Mutating a nanobody against a DUF4347 domain-containing protein

The nanobody (a VHH) covered a surface made mostly of loops, with a short stretch of helix, on a DUF4347 domain-containing protein from Enterobacterales. That surface offered exposed aromatic rings and several acidic side chains.

Target sequence: MILIVCTDDPELEHVASASMAQYQSVFKSSYKIFHSELRLLEQNENLFIISHGAFQGDNDRPVIGDKAQAFYVNGDTLYLNVKSIFPPGYTGNVYIDACESADSTEVLLSFAQTFYLELHADSPASKVFGLTGVSSGLIPLPDNTAWVNVSLENQ

Starting binder sequence: QVQLQESGGGLVQPGGSLRLSCAASGRTFSDYFMSWFRQAPGKEREFVATAAKSGSGTFYADSVQGRFTVSRDNAKNTVYLQMNSLKPEDTAVYYCAIGESGGSESDALYWGQGTQVTVSS

Here is the predicted structure of the unmutated complex.
Amino acid sequence: MILIVCTDDPELEHVASASMAQYQSVFKSSYKIFHSELRLLEQNENLFIISHGAFQGDNDRPVIGDKAQAFYVNGDTLYLNVKSIFPPGYTGNVYIDACESADSTEVLLSFAQTFYLELHADSPASKVFGLTGVSSGLIPLPDNTAWVNVSLENQ
Amino acid sequence: QVQLQESGGGLVQPGGSLRLSCAASGRTFSDYFMSWFRQAPGKEREFVATAAKSGSGTFYADSVQGRFTVSRDNAKNTVYLQMNSLKPEDTAVYYCAIGESGGSESDALYWGQGTQVTVSS
């Protein structure tokens, strides 16, 4: 499932449609969080979150949301808002395709890490991946080395 | 024609609760998102919460998650905001909005006039 986490963004809609067109075996459905009633994920279905990201975008906290706009959300709040789409015993992985979604410091967790900590409490078998720095182009395939596994960072 | 009327605002102590209502008239909005925004003095208007068409699809801003609950009654063409554990930072004018999307101020088609919520000891 592709999930677009923005209000209205033609650029991200194009990224979703182009990724589905090019890699139909990987990207099978696309939803916009503010325009769609979301469906339940399958037990092992991967979730691809696409958005615009900023590591210190909201009072020095990592957020995703609109490119230039009033809507932003942090990782734990995003999970709490969408947690009903995760079936009991969910084993799929979450890929957060947003700028700086895996950026962190010794004292500040990444967006992807804050999402992971909430997801892990409900779905301990699932992994979360983010991207460091700039994100652009089509959604990277799951085997792309650009994905940072935040589930492996020392907790 | 189309009118949105908010109600339920007022003065409340910290830790208190309020329930806002927004009744829409002039047409049916069952196929639209119904949303709450707020504007504090000297700040830009911000997203609070939205309810999708069925009312089961909800989304909350960081600042209100776990404290506020949005709901809707499509038969009454009405959206509600239950506000619990209120803080002084929740002091604002609360606006209801109706549009094809839930999170964008610019995508809202219709706005209410607003209702004042003041949280002060």
């Amino acid at each position: 499932m592709i999930l677009i986490v923005c209000t209205d963004d033609p650029e991200l809609e194009h990224v979703a449609s182009a990724s589905m067109a090019q890699y139909q075996s990987v990207f099978k459905s696309s939803y916009k969080i503010f325009h769609s009633e979301l469906r339940l994920l399958e037990q092992n279905e991967n979730l691809f979150i696409i958005s615009h990201g900023a590591f210190q975008g909201d009072n020095d906290r990592p957020v995703i949301g609109d490119k230039a706009q009033a809507f932003y959300v942090n990782g734990d709040t995003l999970y709490l808002n969408v947690k009903s789409i995760f079936p009991p015993g969910y084993t799929g992985n979450v890929y957060i395709d947003a700028c700086e979604s895996a950026d962190s410091t010794e004292v500040l967790l990444s967006f992807a890490q804050t999402f992971y900590l909430e997801l892990h409490a409900d779905s301990p078998a699932s992994k979360v991946f983010g991207l460091t720095g700039v994100s652009s182009g089509l959604i990277p395939l799951p085997d792309n080395t650009a994905w940072v596994n935040v589930s492996l960072e020392n907790q | 024609q189309v009118q949105l009327q908010e109600s339920g605002g007022g003065l409340v102590q910290p830790g208190g609760s309020l329930r806002l209502s927004c009744a829409a008239s002039g047409r049916t909005f069952s196929d639209y998102f119904m949303s709450w925004f707020r504007q504090a003095p000297g700040k830009e208007r911000e997203f609070v919460a939205t309810a999708a068409k069925s009312g089961s699809g909800t989304f909350y801003a960081d600042s209100v998650q776990g404290r506020f609950t949005v709901s809707r009654d499509n038969a009454k063409n009405t959206v509600y905001l239950q506000m619990n554990s209120l803080k002084p930072e929740d002091t604002a004018v609360y606006y209801c909005a109706i549009g094809e999307s839930g999170g964008s101020e610019s995508d809202a088609l219709y706005w209410g006039q607003g209702t004042q919520v003041t949280v002060s000891s």

Numbering is sequential along each chain and follows no antibody scheme. At the start, the binder's CDR loops gathered around target residues I33 to E37, while its framework reached target F71 to N81. All structures and effects here came from computation and interface scoring, with no experiments. Each round mutated the reference, meaning the best binder so far.

1. S54N replaced a CDR2 serine that hydrogen-bonded to target E37 through both its backbone and its side chain. The mutation was computed to be unfavorable and was dropped. Asparagine kept no steady contact with the target, probably because its longer side chain could not reproduce the compact geometry of serine around the carboxylate.

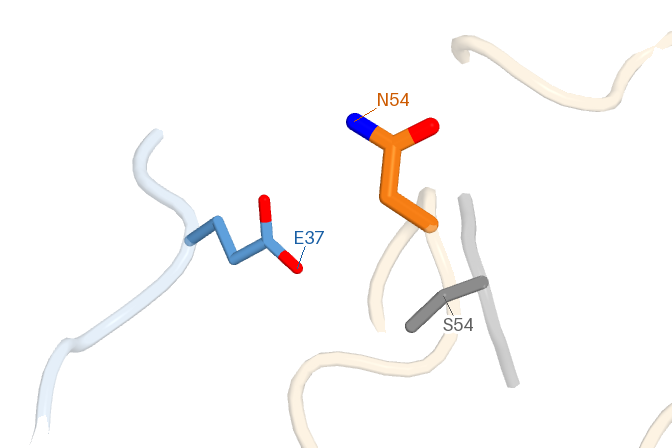
S54N beside target E37, with the old side chain gray, the new one orange and target residues blue. Each close-up shows one of several predicted models, with close polar atoms joined by dashes; the text follows the consensus of the predictions, so the two can differ.

2. F33W enlarged a CDR1 ring that lay against target F34 and H35. This design was superior by the score and became the reference. Tryptophan kept both contacts and also reached target S36, and its broad indole ring may have covered this loop more fully.

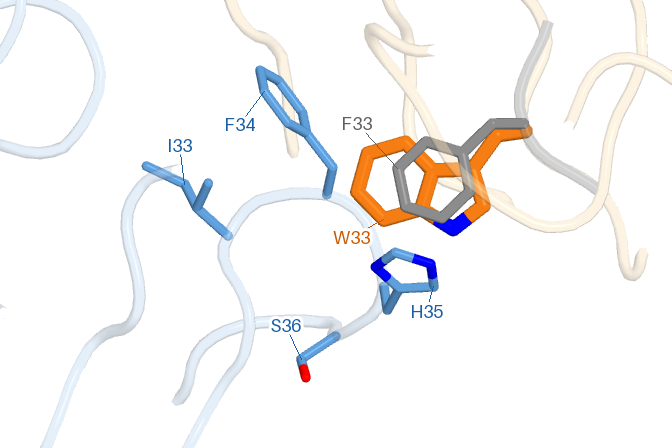
F33W with target I33, F34, H35 and S36.

3. K53W replaced a CDR2 lysine that only grazed target E37. It was predicted to be very harmful and was set aside. The tryptophan found no stable contact, and binder S54 lost its backbone hydrogen bond to E37, suggesting that the bulky ring disturbed the loop in this setting.

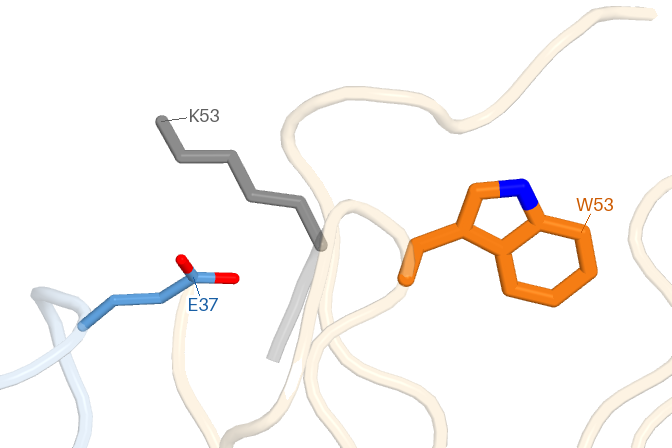
K53W near target E37.

4. A52S/F59L changed two CDR2 residues: the alanine rested against target E37, and the phenylalanine touched target I33, F34, F71, V73, L78 and N81. The pair was computed to be favorable and was carried forward. S52 hydrogen-bonded to E37, L59 retained only I33, F34 and N81, and binder framework residue F47 gained contact with F34. Either the extra bond or the repacking could have helped, and the two were not separated.

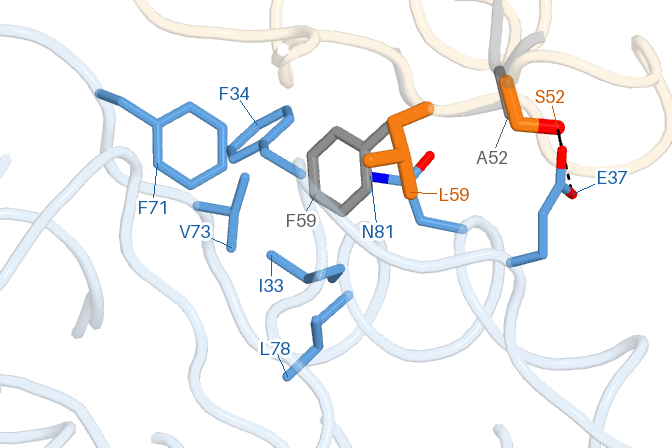
A52S/F59L with target I33, F34, E37, F71, V73, L78 and N81.

5. K53W was tried on the new reference, where the lysine's backbone hydrogen-bonded to target E37. Here the mutation was predicted to be helpful, and it was kept. W53 lay against target S36 and E37 and hydrogen-bonded to the latter, while binder S52 also pressed against E37. Only A52S/F59L distinguished this from round 3, so that pair had presumably positioned the loop to accept the ring.

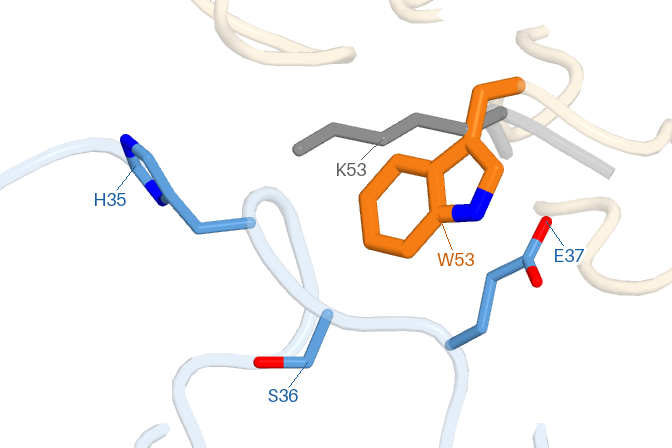
K53W with target H35, S36 and E37.

6. L59P put proline in place of the leucine touching target I33, F34 and N81. By the score, the variant was far inferior, and leucine stayed. The complex could not be modelled with confidence. Proline lacks a backbone NH and restricts the chain, so it may have distorted this segment besides shortening its nonpolar reach.

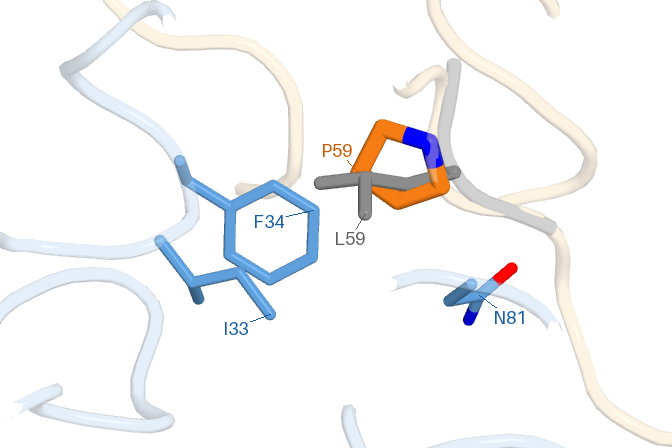
L59P overlaid on the reference pose, with target I33, F34 and N81.

7. T50Y/S101F introduced two aromatic rings, where the CDR2 threonine had touched target F34 and the CDR3 serine target H35. Together they were computed to be strongly unfavorable and were discarded. No reliable binding arrangement emerged. Crowding against the target loop was a plausible cause, though neither mutation could be blamed individually.

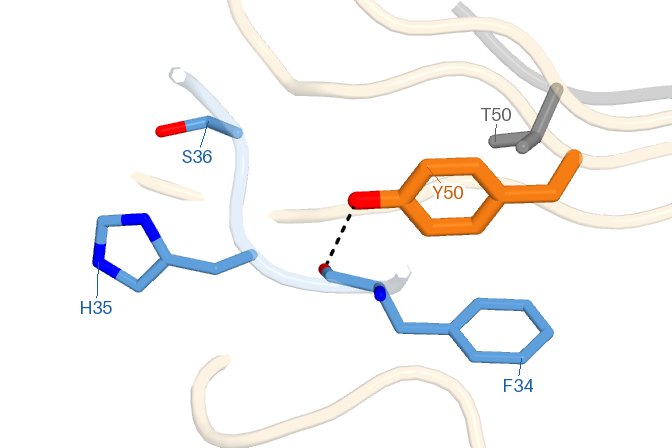
T50Y with target F34, H35 and S36.

8. W53K/S54R placed two positive side chains near target E37. The tryptophan had touched target S36 and E37, and both old residues had hydrogen-bonded to E37. The combination was predicted to be harmful and was not kept. Both new residues bonded to E37 through their backbones and R54 leaned on it, but no salt bridge formed, and binder S52 no longer packed against it. Opposite charge apparently did not make up for the lost ring and hydroxyl.

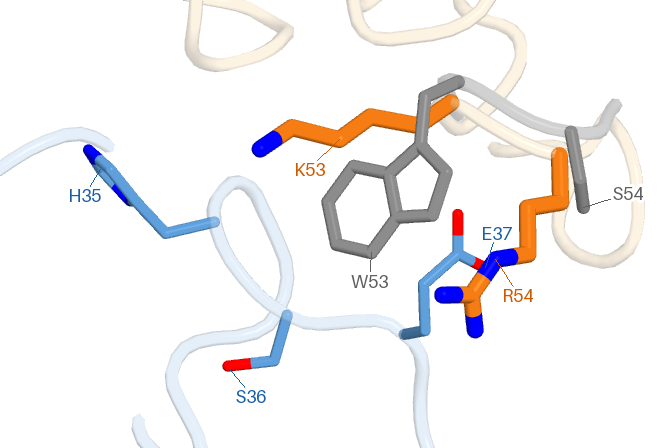
W53K/S54R with target H35, S36 and E37.

9. S52T added a methyl group to a serine that touched and hydrogen-bonded to target E37. The result was inferior by the score, so serine remained. Threonine made the same contacts, which left the decline unexplained, although its branch may have fitted the loop less comfortably.

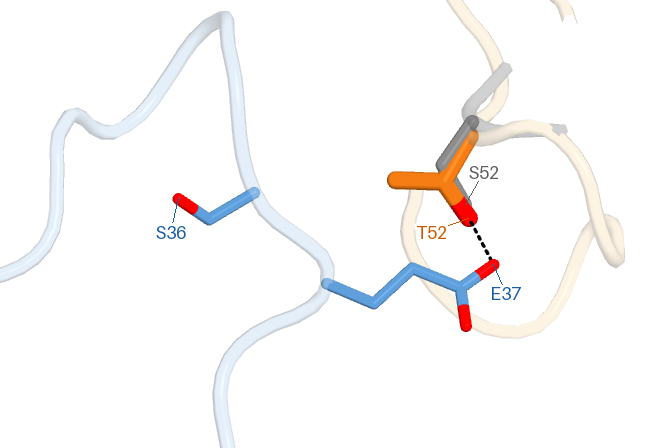
S52T with target S36 and E37.

10. G102Y replaced a CDR3 glycine whose backbone hydrogen-bonded to the backbone of target F34. This was computed to be highly unfavorable and was rejected. The prediction gave no trustworthy placement of the binder. Two backbones must approach closely to bond, which likely left no room for tyrosine.

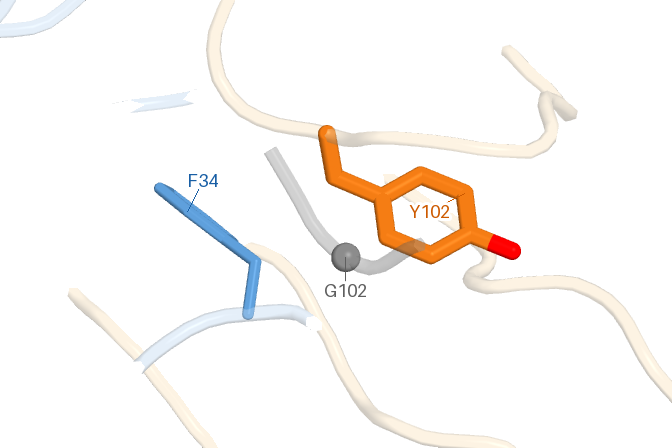
G102Y beside target F34.

11. G55M gave a side chain to a CDR2 glycine that scarcely reached target E37. It was predicted to be very harmful, and glycine was retained. Methionine made no lasting contact, while binder W33 lost target F34 and H35, and binder W53 lost target S36. Glycine may have permitted a turn that positioned these residues.

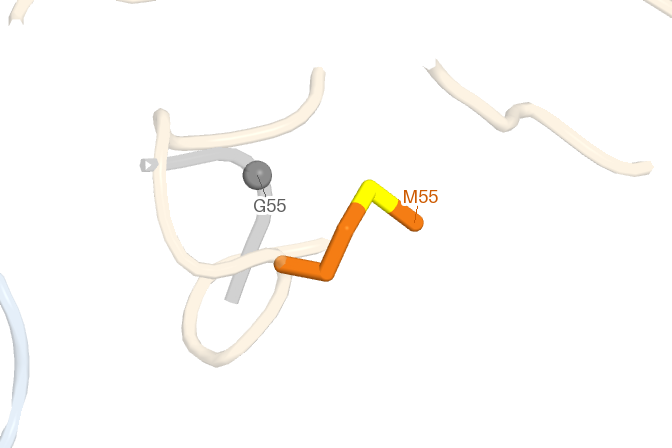
Close-up of G55M, with no target residue near enough to draw.

12. G55Y tested a ring at the same glycine, on the fringe of target E37. The design was far inferior by the score and was also dropped. Tyrosine merely brushed E37, binder S52 stopped packing against it, and binder W53 again lost target S36. Similar damage from two unlike side chains pointed to a need for glycine's flexibility or small size.

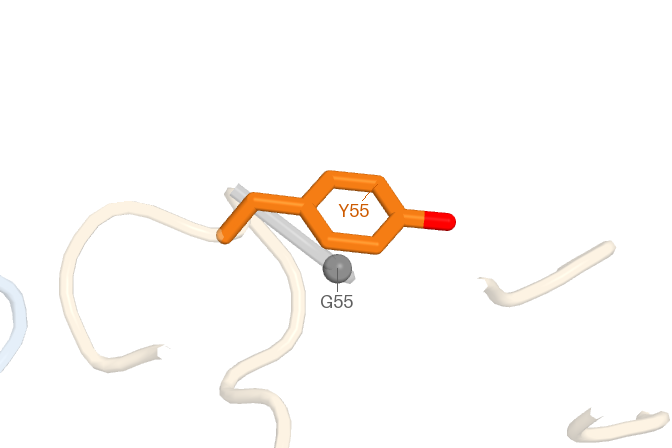
Close-up of G55Y, with no target residue near enough to draw.

13. D107E lengthened a CDR3 aspartate that made only glancing contact with target H35. It was predicted to be harmless but offered no clear gain, so the reference stood. Glutamate hydrogen-bonded to H35 but also came against the negatively charged target D8, and that repulsion may have cancelled the benefit.

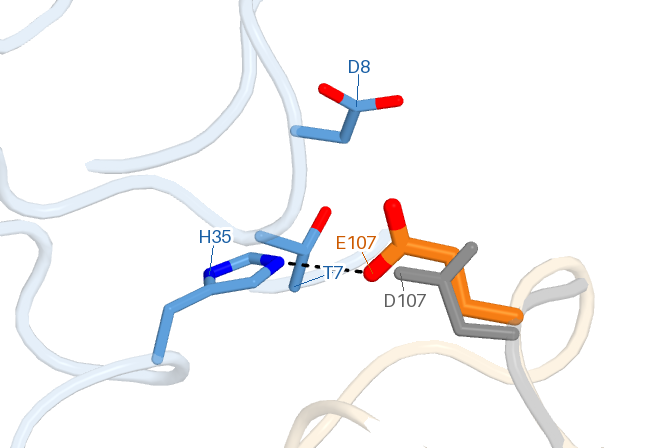
D107E with target T7, D8 and H35.

14. W33F restored the original residue where tryptophan lay across target F34, H35 and S36. The reversal was computed to be unfavorable, and tryptophan stayed. Phenylalanine now touched the same three residues, so reaching S36 could not by itself explain the preference. The larger ring surface was the likelier reason.

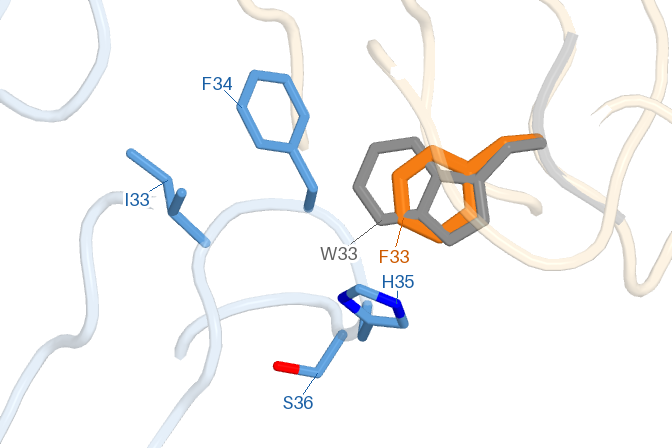
W33F with target I33, F34, H35 and S36.

15. S52N exchanged the serine that contacted and hydrogen-bonded to target E37 for an amide. The mutation was predicted to be severely harmful and was discarded. Asparagine hardly reached E37, and binder S54 lost both of its hydrogen bonds to that residue. Taken with round 9, this suggested a site with little room for anything larger than serine.

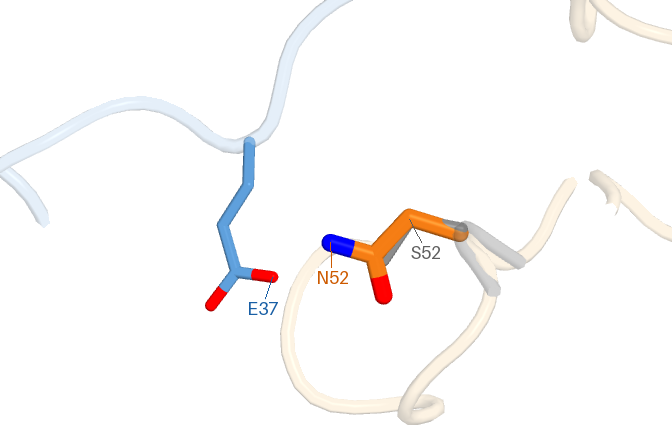
S52N near target E37.

16. W33Y/L59F replaced the tryptophan on target F34, H35 and S36 and the leucine on target I33, F34 and N81. The pair was inferior by the score and was not adopted. Y33 kept F34 and H35 and hydrogen-bonded to the S36 backbone, while F59 regained target F71, V73 and L78. Binder W53 gained H35, but binder F47 lost F34. The smaller ring at 33 or the altered packing around F34 might have outweighed the added contacts.

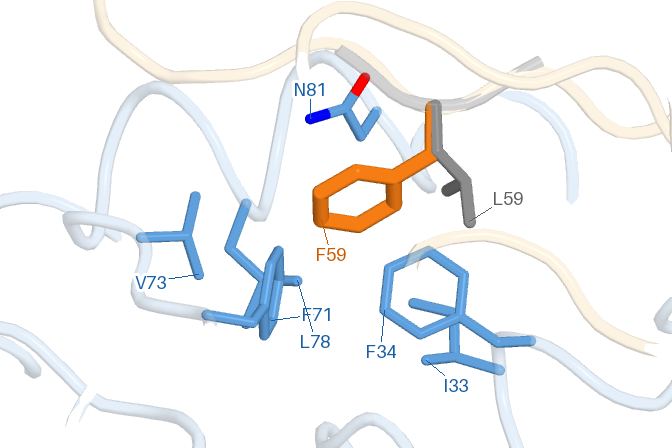
L59F with target I33, F34, F71, V73, L78 and N81.

17. G103T placed a branched side chain on a CDR3 glycine that lightly touched target T7 and F34. It was computed to be strongly unfavorable, leaving the reference unchanged. No confident model of the complex was obtained. Threonine may have restricted the bend that let neighboring binder G102 meet the target backbone.

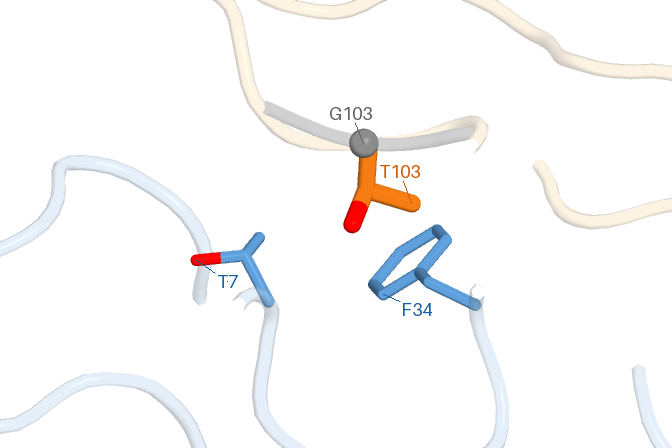
G103T overlaid on the reference pose, with target T7 and F34.

The best design overall came from round 5 and carried F33W/A52S/K53W/F59L. It was far superior to the start by the score, and its interface was predicted with confidence.

Final binder sequence: QVQLQESGGGLVQPGGSLRLSCAASGRTFSDYWMSWFRQAPGKEREFVATASWSGSGTLYADSVQGRFTVSRDNAKNTVYLQMNSLKPEDTAVYYCAIGESGGSESDALYWGQGTQVTVSS

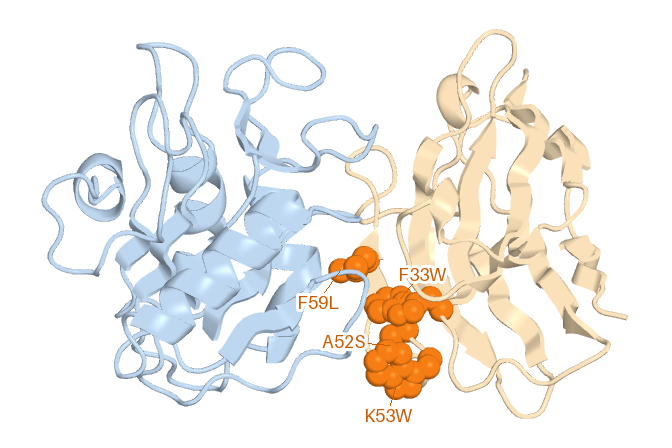
The final complex, with the target pale blue, the binder pale orange and the mutated side chains as orange spheres.

For this target, the predictions favored a close fit around the loop from I33 to E37. Target E37 was best met by small hydroxyl side chains, with binder S52, S54 and S56 all hydrogen-bonding to it. Target F34 to E37 suited broad rings at binder W33 and W53, the latter only once A52S/F59L was present. Binder F47, T50 and L59 packed around target F34, although leucine's advantage over phenylalanine was never isolated. Binder framework residues Y60, D62 and Q65 contacted the target patch spanning V73 to N81, but went untested.

The predictions also favored keeping glycine at binder positions 55, 102 and 103. They argued against enlarging S52 or S54, placing proline at 59, adding rings at 50 and 101 together, or relying on positive charges at 53 and 54 to engage target E37.